# Designing an antibody against a Patulibacter LuxR-type domain

The target is a Patulibacter protein containing a LuxR-type helix-turn-helix domain, and the binder is an antibody Fv.

Target sequence, possibly one domain of the protein: MEHLAFERATVSPDGIAELTRREREVLGLVATGCSNDEICQRLWISAKTLEHHMHRIYLKLGLAPSRSVHRRVVAARRWAAHEAIA

Starting design: VH: EVQLQQSGPELEKPGASVKISCMASGYTSTNSLTNWVKQSNGKSLEWIGNIYASDDETRYNQKFKDKATLTVDKSSSTAYMQLKSLTSEDSAVYYCARVPISLTSTNNSLYWGQGTSVTVSS VL: DIVMTQSPATLSVTPGDRVSLSCRASQSISNFLHWYQQKSHESPRLLIKYASESVIPSRFSGSGSGSDFTLSINSVEPEDVGVYYCQNVYSEDYTFGSGTKLEIK

Predicted structure:
């Protein structure tokens, strides 16, 4: 019953700690303003692989689709804030 | 310039395993991705999978995930591919192809090994 | 899996000819296609990435998007003899075409 709550208590509040190394590389490039095509070129990943990474990034950051908030922009800002205090 | 040297030709019996190496020389990237490609009958090309040197993360073509195992030894800049339970269908030339991963540039070079011939006798 | 169909299987040409090699994907892959050259007894070499981006300034150019792609050689030289492959890099299977063999008459 409390297993899910215990696991949530051990995760980072910003969700960055839950990202894999590949997901961090992707989000870092998003934060520098790279297009999806450029991200695929730099990391040598397929378009579908990038789609999977972005989906997982949004899930791990707790970013649901929104009419008033662009998830890509929010994710990029969160990464930049995380890098500033690291 | 980066050069990839693969291990020599293999002649094996059905049911055996083989481990192919792919070693970089001349230049070593701390963040690189090694791809493996099978070429059958001197023409058909198939992507097997890839592995990141930095953290050993692997991805496999579903066709090969029960056939191939990819590993890397970062200290020697050497990637390995093991093929198990060999059959005549595994007779091919196997290539490694390595790209340095860059977070600052789109102009990544793709380097190829010379190929390793694997022959599985009947 | 996305099937990549190349035509013709073999193309015999005279030095100086302008030639075109065709690659068709079984579904749209946008511009996620690479072209490779493989000369006899050599490893493949990347020529064009993302349908039209030349890796090395050369007589090779790529065009197309969606499902129909073309590799053009504006003036064939004897050193261009070899097999040319397209590769889908849109999906996670990274499928290759069967190749077009270029030879000199």

The target site comprises helical residues R21, R22, E25, L29, D37, E38, C40 to L43, A47 to T49 and H52, plus the loop of W44, I45 and S46. Binder residues are marked heavy or light, and numbering is sequential along each chain. Every structure and effect on binding here comes from computation, not experiment.

## Round 1: heavy L to F at position 33, light Y to D at position 90

Should these mutations leave binding intact, or change it? The prediction is a large change for the worse.

Heavy L33 only grazes target L43 and W44, while light Y90 lies against target A47 and K48 and forms backbone hydrogen bonds with them. The variant has no reliable pose, and this round cannot separate the two mutations.

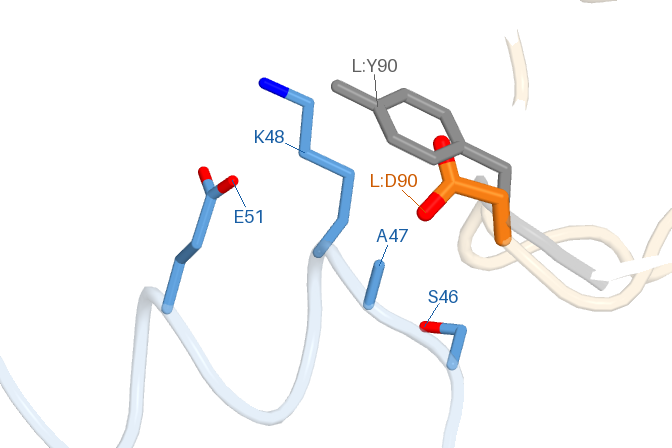
Light Y (gray) to D (orange) at position 90, overlaid on the earlier pose, with target S46, A47, K48 and E51 in blue. Throughout, dashed lines are the polar contacts of just the one model drawn; the description keeps to bonds found in a majority of the models.

## Round 2: heavy L to Y at position 33, heavy T to I at position 106

Will the target be bound less tightly after these mutations? Yes, less tightly, as modelled.

Heavy Y33 reaches target R22 and I45, and heavy 106 trades target E38 and R42 for Q41. Hydrogen bonds appear elsewhere, but heavy S54, D55 and E57 lose their polar links to target R22. Either mutation could be responsible.

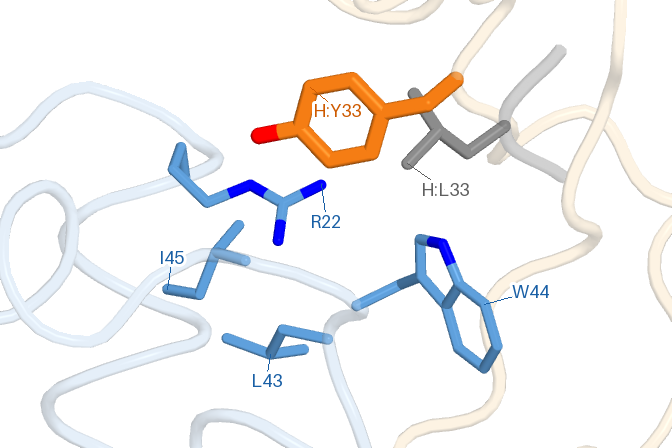
Heavy L to Y at position 33, with target R22, L43, W44 and I45.

## Round 3: heavy L to F at position 33

Does this mutation alone make the binder less sticky? Yes, it is predicted to be far less sticky.

No dependable pose emerges. A rigid ring may fit poorly in the space that leucine occupies near target L43 and W44. This mutation could therefore account for round 1 by itself.

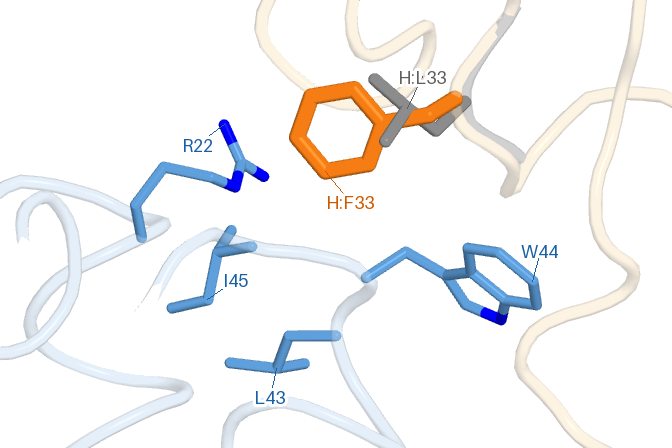
Heavy L to F at position 33, overlaid on the earlier pose near target L43 and W44.

## Round 4: heavy D to L at position 55, heavy I to A at position 101

Is binding preserved in this variant? No, predicted binding is greatly reduced.

Heavy D55 forms a salt bridge with target R22, and heavy I101 rests against target L43. Removing both the charge and the hydrophobic bulk plausibly costs these contacts, though the new pose is uncertain.

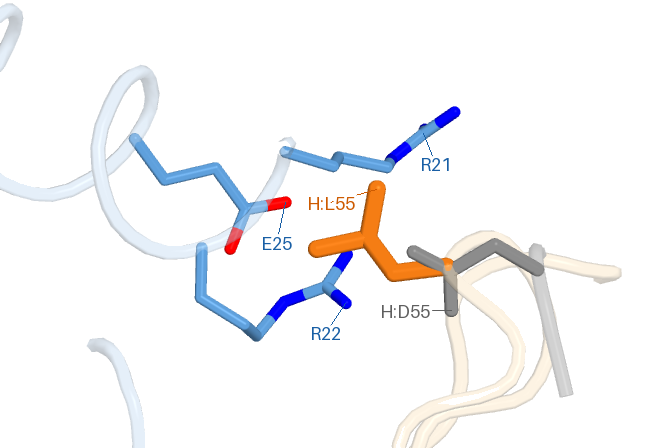
Heavy D to L at position 55, overlaid on the earlier pose near target R21, R22 and E25.

## Round 5: light F to L at position 32

What is the verdict on leucine here: tighter, looser or the same binding? Looser, by prediction.

Light F32, in CDR-L1, covers target D37, C40 and A47. Leucine may be too small to replace that flat face, but there is no reliable pose to confirm it.

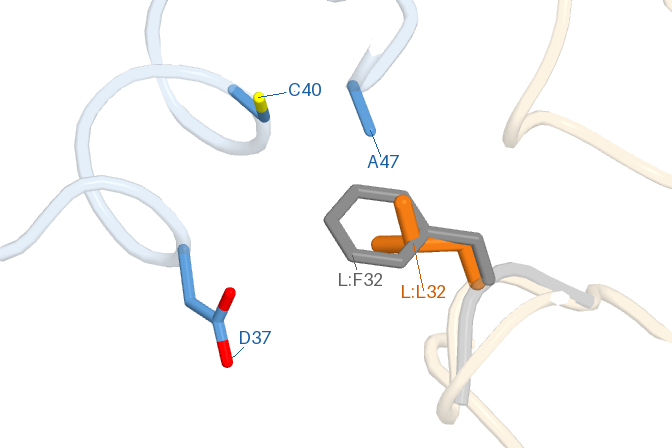
Light F to L at position 32, overlaid on the earlier pose near target D37, C40 and A47.

## Round 6: light Y to F at position 50, light E to L at position 92

Should this pair leave binding intact, or change it? Computed binding changes greatly, for the worse.

Light Y50 touches target Q41, while light E92 lies against target K48 and hydrogen-bonds to T49. A leucine side chain cannot make that bond, which may matter, but the variant cannot be placed with confidence.

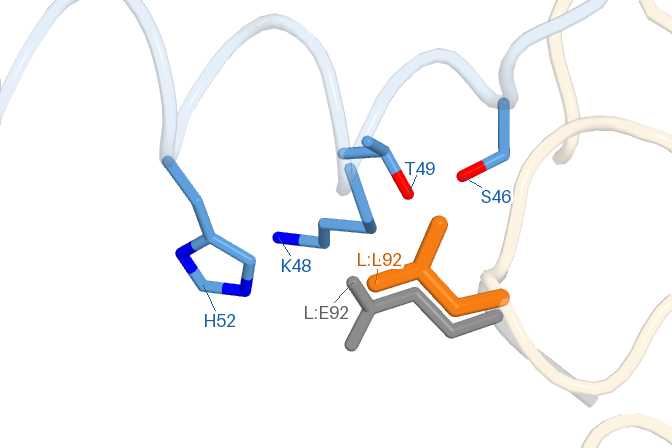
Light E to L at position 92, overlaid on the earlier pose near target K48, T49 and H52.

## Round 7: light Y to F at position 50

Will the target be bound less tightly after this mutation alone? No, more tightly in the prediction, making this the best design so far.

Either ring, in CDR-L2, contacts target Q41. Elsewhere, heavy Y52 gains target E25 and heavy R59 gains target T49, while the polar links to target R22 disappear. These trades do not clearly explain the gain, but the result points to light L92 as the likely problem in round 6.

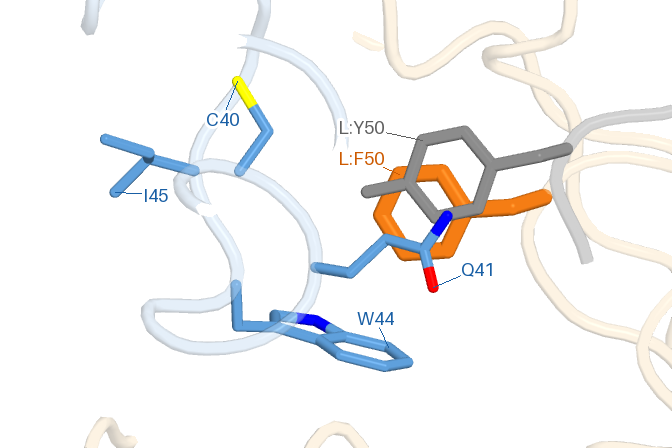
Light Y to F at position 50, with target C40, Q41, W44 and I45.

## Round 8: heavy S to R at position 102, light F to Y at position 50

Is binding preserved with this pair? No, it is expected to fall sharply.

Heavy S102 only brushes target R42, and light F50 contacts target Q41. Tyrosine undoes the previous gain, and arginine may be repelled by target R42, although no trustworthy pose shows this.

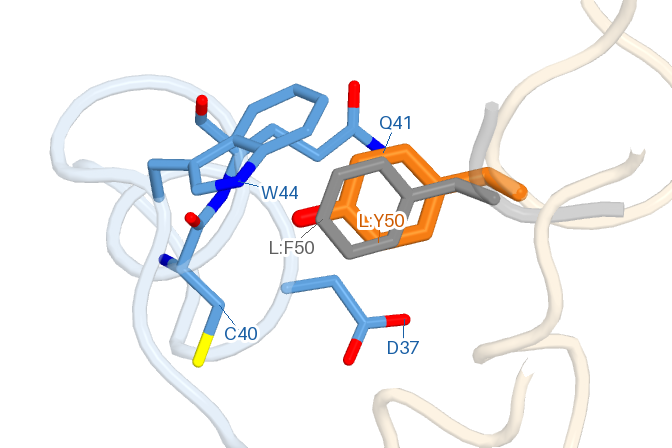
Light F to Y at position 50, overlaid on the earlier pose near target C40, Q41 and W44.

## Round 9: heavy L to D at position 103, light E to L at position 53

Tighter, looser or the same with these mutations? Modelled binding is looser.

Heavy 103 keeps its backbone hydrogen bond to target R42 but loses contact with target E25, as does heavy Y52. Light 53 scarcely reaches target Q41 either way. Repulsion between the new aspartate and target E25 is plausible, but neither mutation is tested alone.

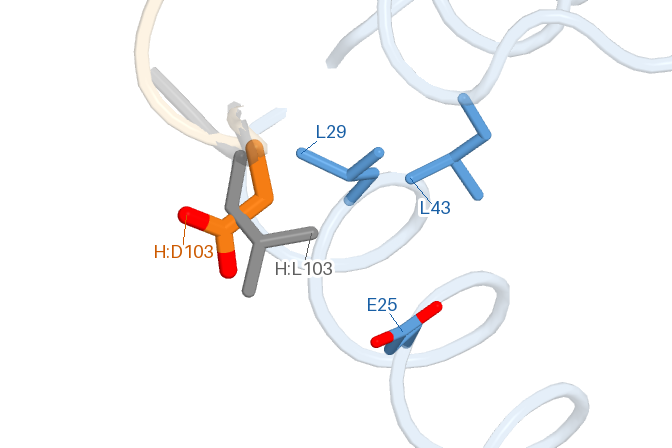
Heavy L to D at position 103, with target E25, L29 and L43.

## Round 10: heavy L to I at position 33

Should isoleucine leave binding intact, or change it? It makes predicted binding far worse.

In the best design so far, heavy L33 rests on target W44. Isoleucine hardly reaches it, the pose shifts, and contacts with target E25 and T49 are lost. Since the two residues are isomers, shape appears to matter at this CDR-H1 position.

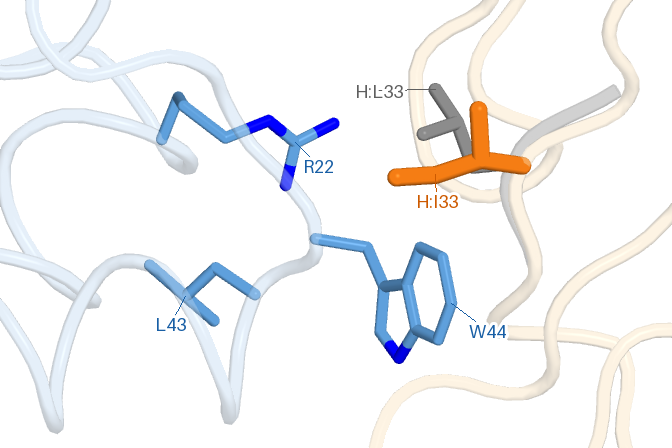
Heavy L to I at position 33, with target R22, L43 and W44.

## Round 11: light V to F at position 89, light S to D at position 91

Does this pair make the binder less sticky? No, it is predicted to be stickier, and both mutations join light F50 in the best design so far.

The old CDR-L3 residues merely skim the target around S46. Now light F89 presses against target W44, I45 and S46, and light D91 makes a backbone hydrogen bond to target S46. Heavy S54 and D55 also regain target R22, though heavy L33 loses target W44 and heavy Y52 loses target E25. Fuller coverage of the loop probably helps, but neither mutation can be credited alone.

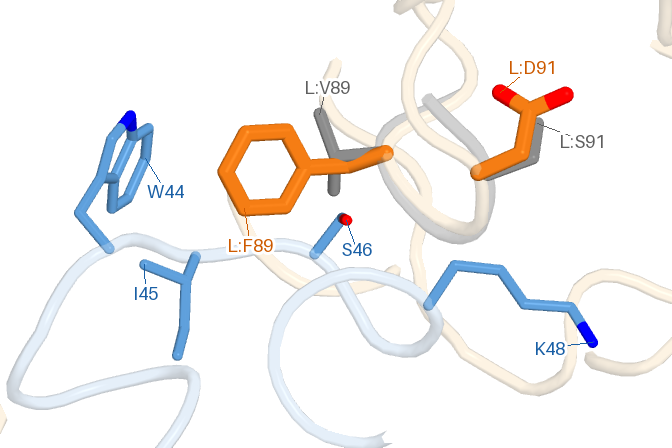
Light V to F at position 89 and S to D at position 91, with target W44, I45, S46 and K48.

## Round 12: light F to Y at position 50

Will the target be bound less tightly with tyrosine restored? Yes, less tightly, as computed.

Light F50 now contacts target C40, Q41 and W44. Tyrosine hydrogen-bonds to the target C40 backbone but packs only against Q41. The new bond apparently fails to repay the cost of accommodating a hydroxyl.

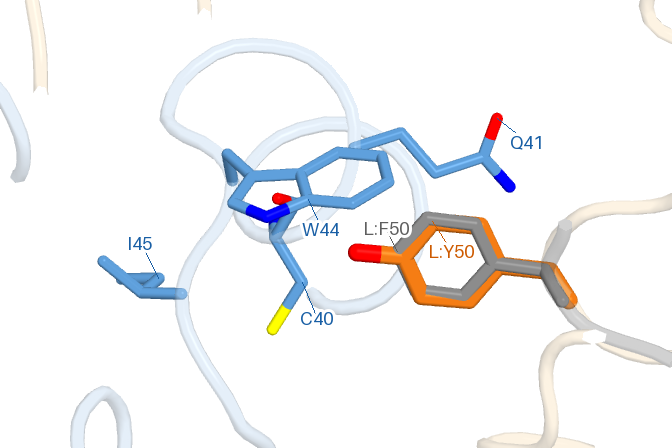
Light F to Y at position 50, with target C40, Q41, W44 and I45.

## Round 13: heavy L to T at position 103

Is binding preserved with threonine? Yes, predicted binding is essentially preserved, though the mutation is not kept.

Contact with target E25 goes, while the backbone hydrogen bond to target R42 stays. The leucine side chain in this CDR-H3 position seems to contribute little.

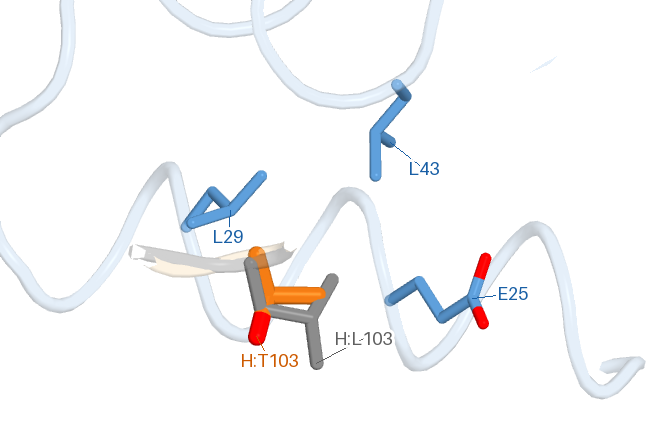
Heavy L to T at position 103, with target E25, L29 and L43.

## Round 14: heavy L to T at position 103, light F to Y at position 50

What is the verdict on both together: tighter, looser or the same? Much looser, by prediction.

Heavy T103 again loses target E25. Light Y50 bonds to the target C40 backbone and loses target W44, which heavy L33 now touches. The contacts do not explain why the pair fares worse than either mutation alone.

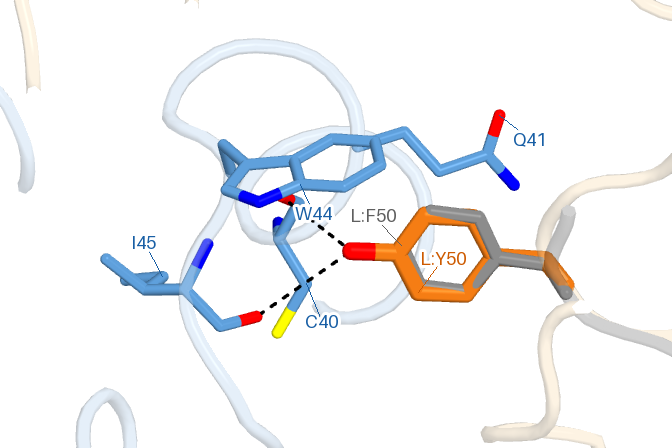
Light F to Y at position 50, with target C40, Q41, W44 and I45.

## Round 15: heavy R to S at position 59

Should serine leave binding intact, or change it? It leaves modelled binding about intact and is not carried forward.

Heavy R59, in CDR-H2, hydrogen-bonds to target T49, whereas serine makes no lasting contact. That bond appears dispensable.

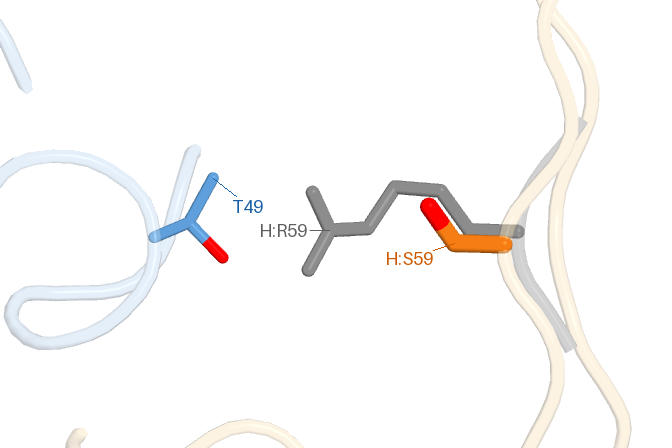
Heavy R to S at position 59, with target T49.

## Round 16: heavy L to T at position 103, heavy N to Q at position 108

Will the target be bound less tightly after these mutations? No, about equally tightly in the prediction, and neither is kept.

Heavy Q108 retains asparagine's hydrogen bonds to the target Q41 and R42 backbone, while its packing moves from target W44 to R42. Heavy T103 keeps its backbone bond too. Either amide seems to serve at heavy 108.

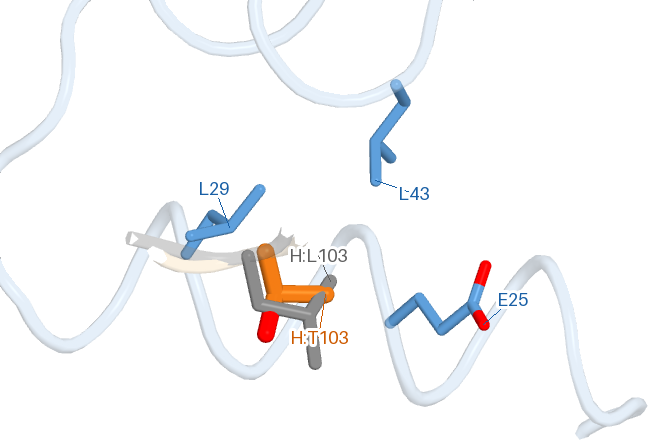
Heavy L to T at position 103, with target E25, L29 and L43.

## Round 17: heavy L to R at position 103

Does arginine make the binder less sticky? No, it is computed to be about equally sticky, so leucine stays.

Heavy R103 keeps leucine's contacts and adds a salt bridge to target E25, and heavy S102 gains a backbone bond to target R42. The cost of stripping water from the charges may cancel the benefit.

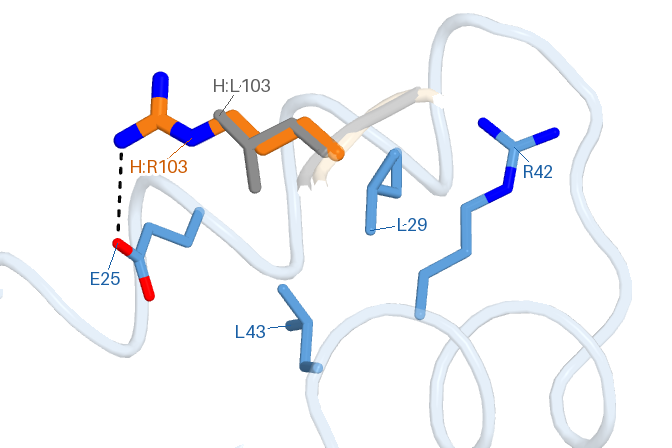
Heavy L to R at position 103, with target E25, L29, R42 and L43.

## Round 18: light F to Q at position 50

Is binding preserved with glutamine? No, predicted binding is reduced.

Light Q50 keeps target Q41 but loses C40 and W44. Light F32 and K49 also lose contacts, while heavy L103 and L110 gain some. As with tyrosine, a polar group seems less suitable here than a plain ring.

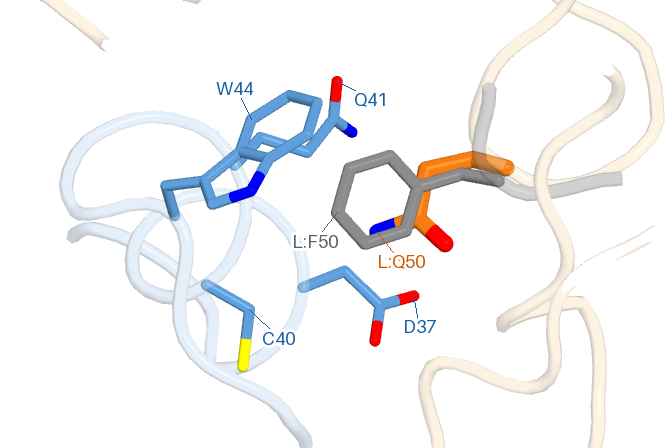
Light F to Q at position 50, with target D37, C40, Q41 and W44.

## The final design

The best design overall comes from round 11 and is predicted to bind far better than the start, with a confidently modelled interface. Its mutations are all in the light chain: Y to F at position 50, V to F at position 89 and S to D at position 91.

Final sequence: VH: EVQLQQSGPELEKPGASVKISCMASGYTSTNSLTNWVKQSNGKSLEWIGNIYASDDETRYNQKFKDKATLTVDKSSSTAYMQLKSLTSEDSAVYYCARVPISLTSTNNSLYWGQGTSVTVSS VL: DIVMTQSPATLSVTPGDRVSLSCRASQSISNFLHWYQQKSHESPRLLIKFASESVIPSRFSGSGSGSDFTLSINSVEPEDVGVYYCQNFYDEDYTFGSGTKLEIK

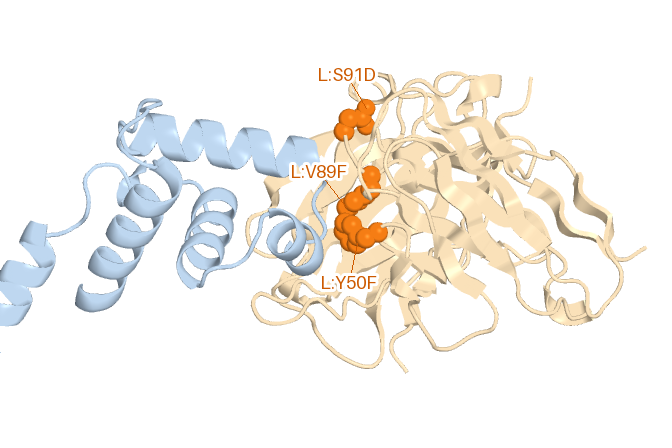
The final complex, with the target pale blue, the binder pale orange and the mutated side chains as orange spheres.

## What this target wants from a binder

The predictions favor nonpolar rings around target W44: phenylalanine at light 50, and at light 89 together with light D91, whose backbone bond engages target S46. They also favor an aromatic face at light 32 and leucine at heavy 33.

Evidence from paired mutations more tentatively supports acidic heavy D55 near target R22, hydrophobic heavy I101 against target L43, an amide at heavy 108 and hydrogen-bonding light E92 near target T49. Light Y90 covers target A47 and K48, but its own contribution is untested.

Heavy 59 tolerates serine and heavy 103 tolerates threonine or arginine, though aspartate there is suspect. The predictions disfavor polar groups at light 50 and rings or beta branching at heavy 33, and an added hydrogen bond or salt bridge does not by itself improve computed binding.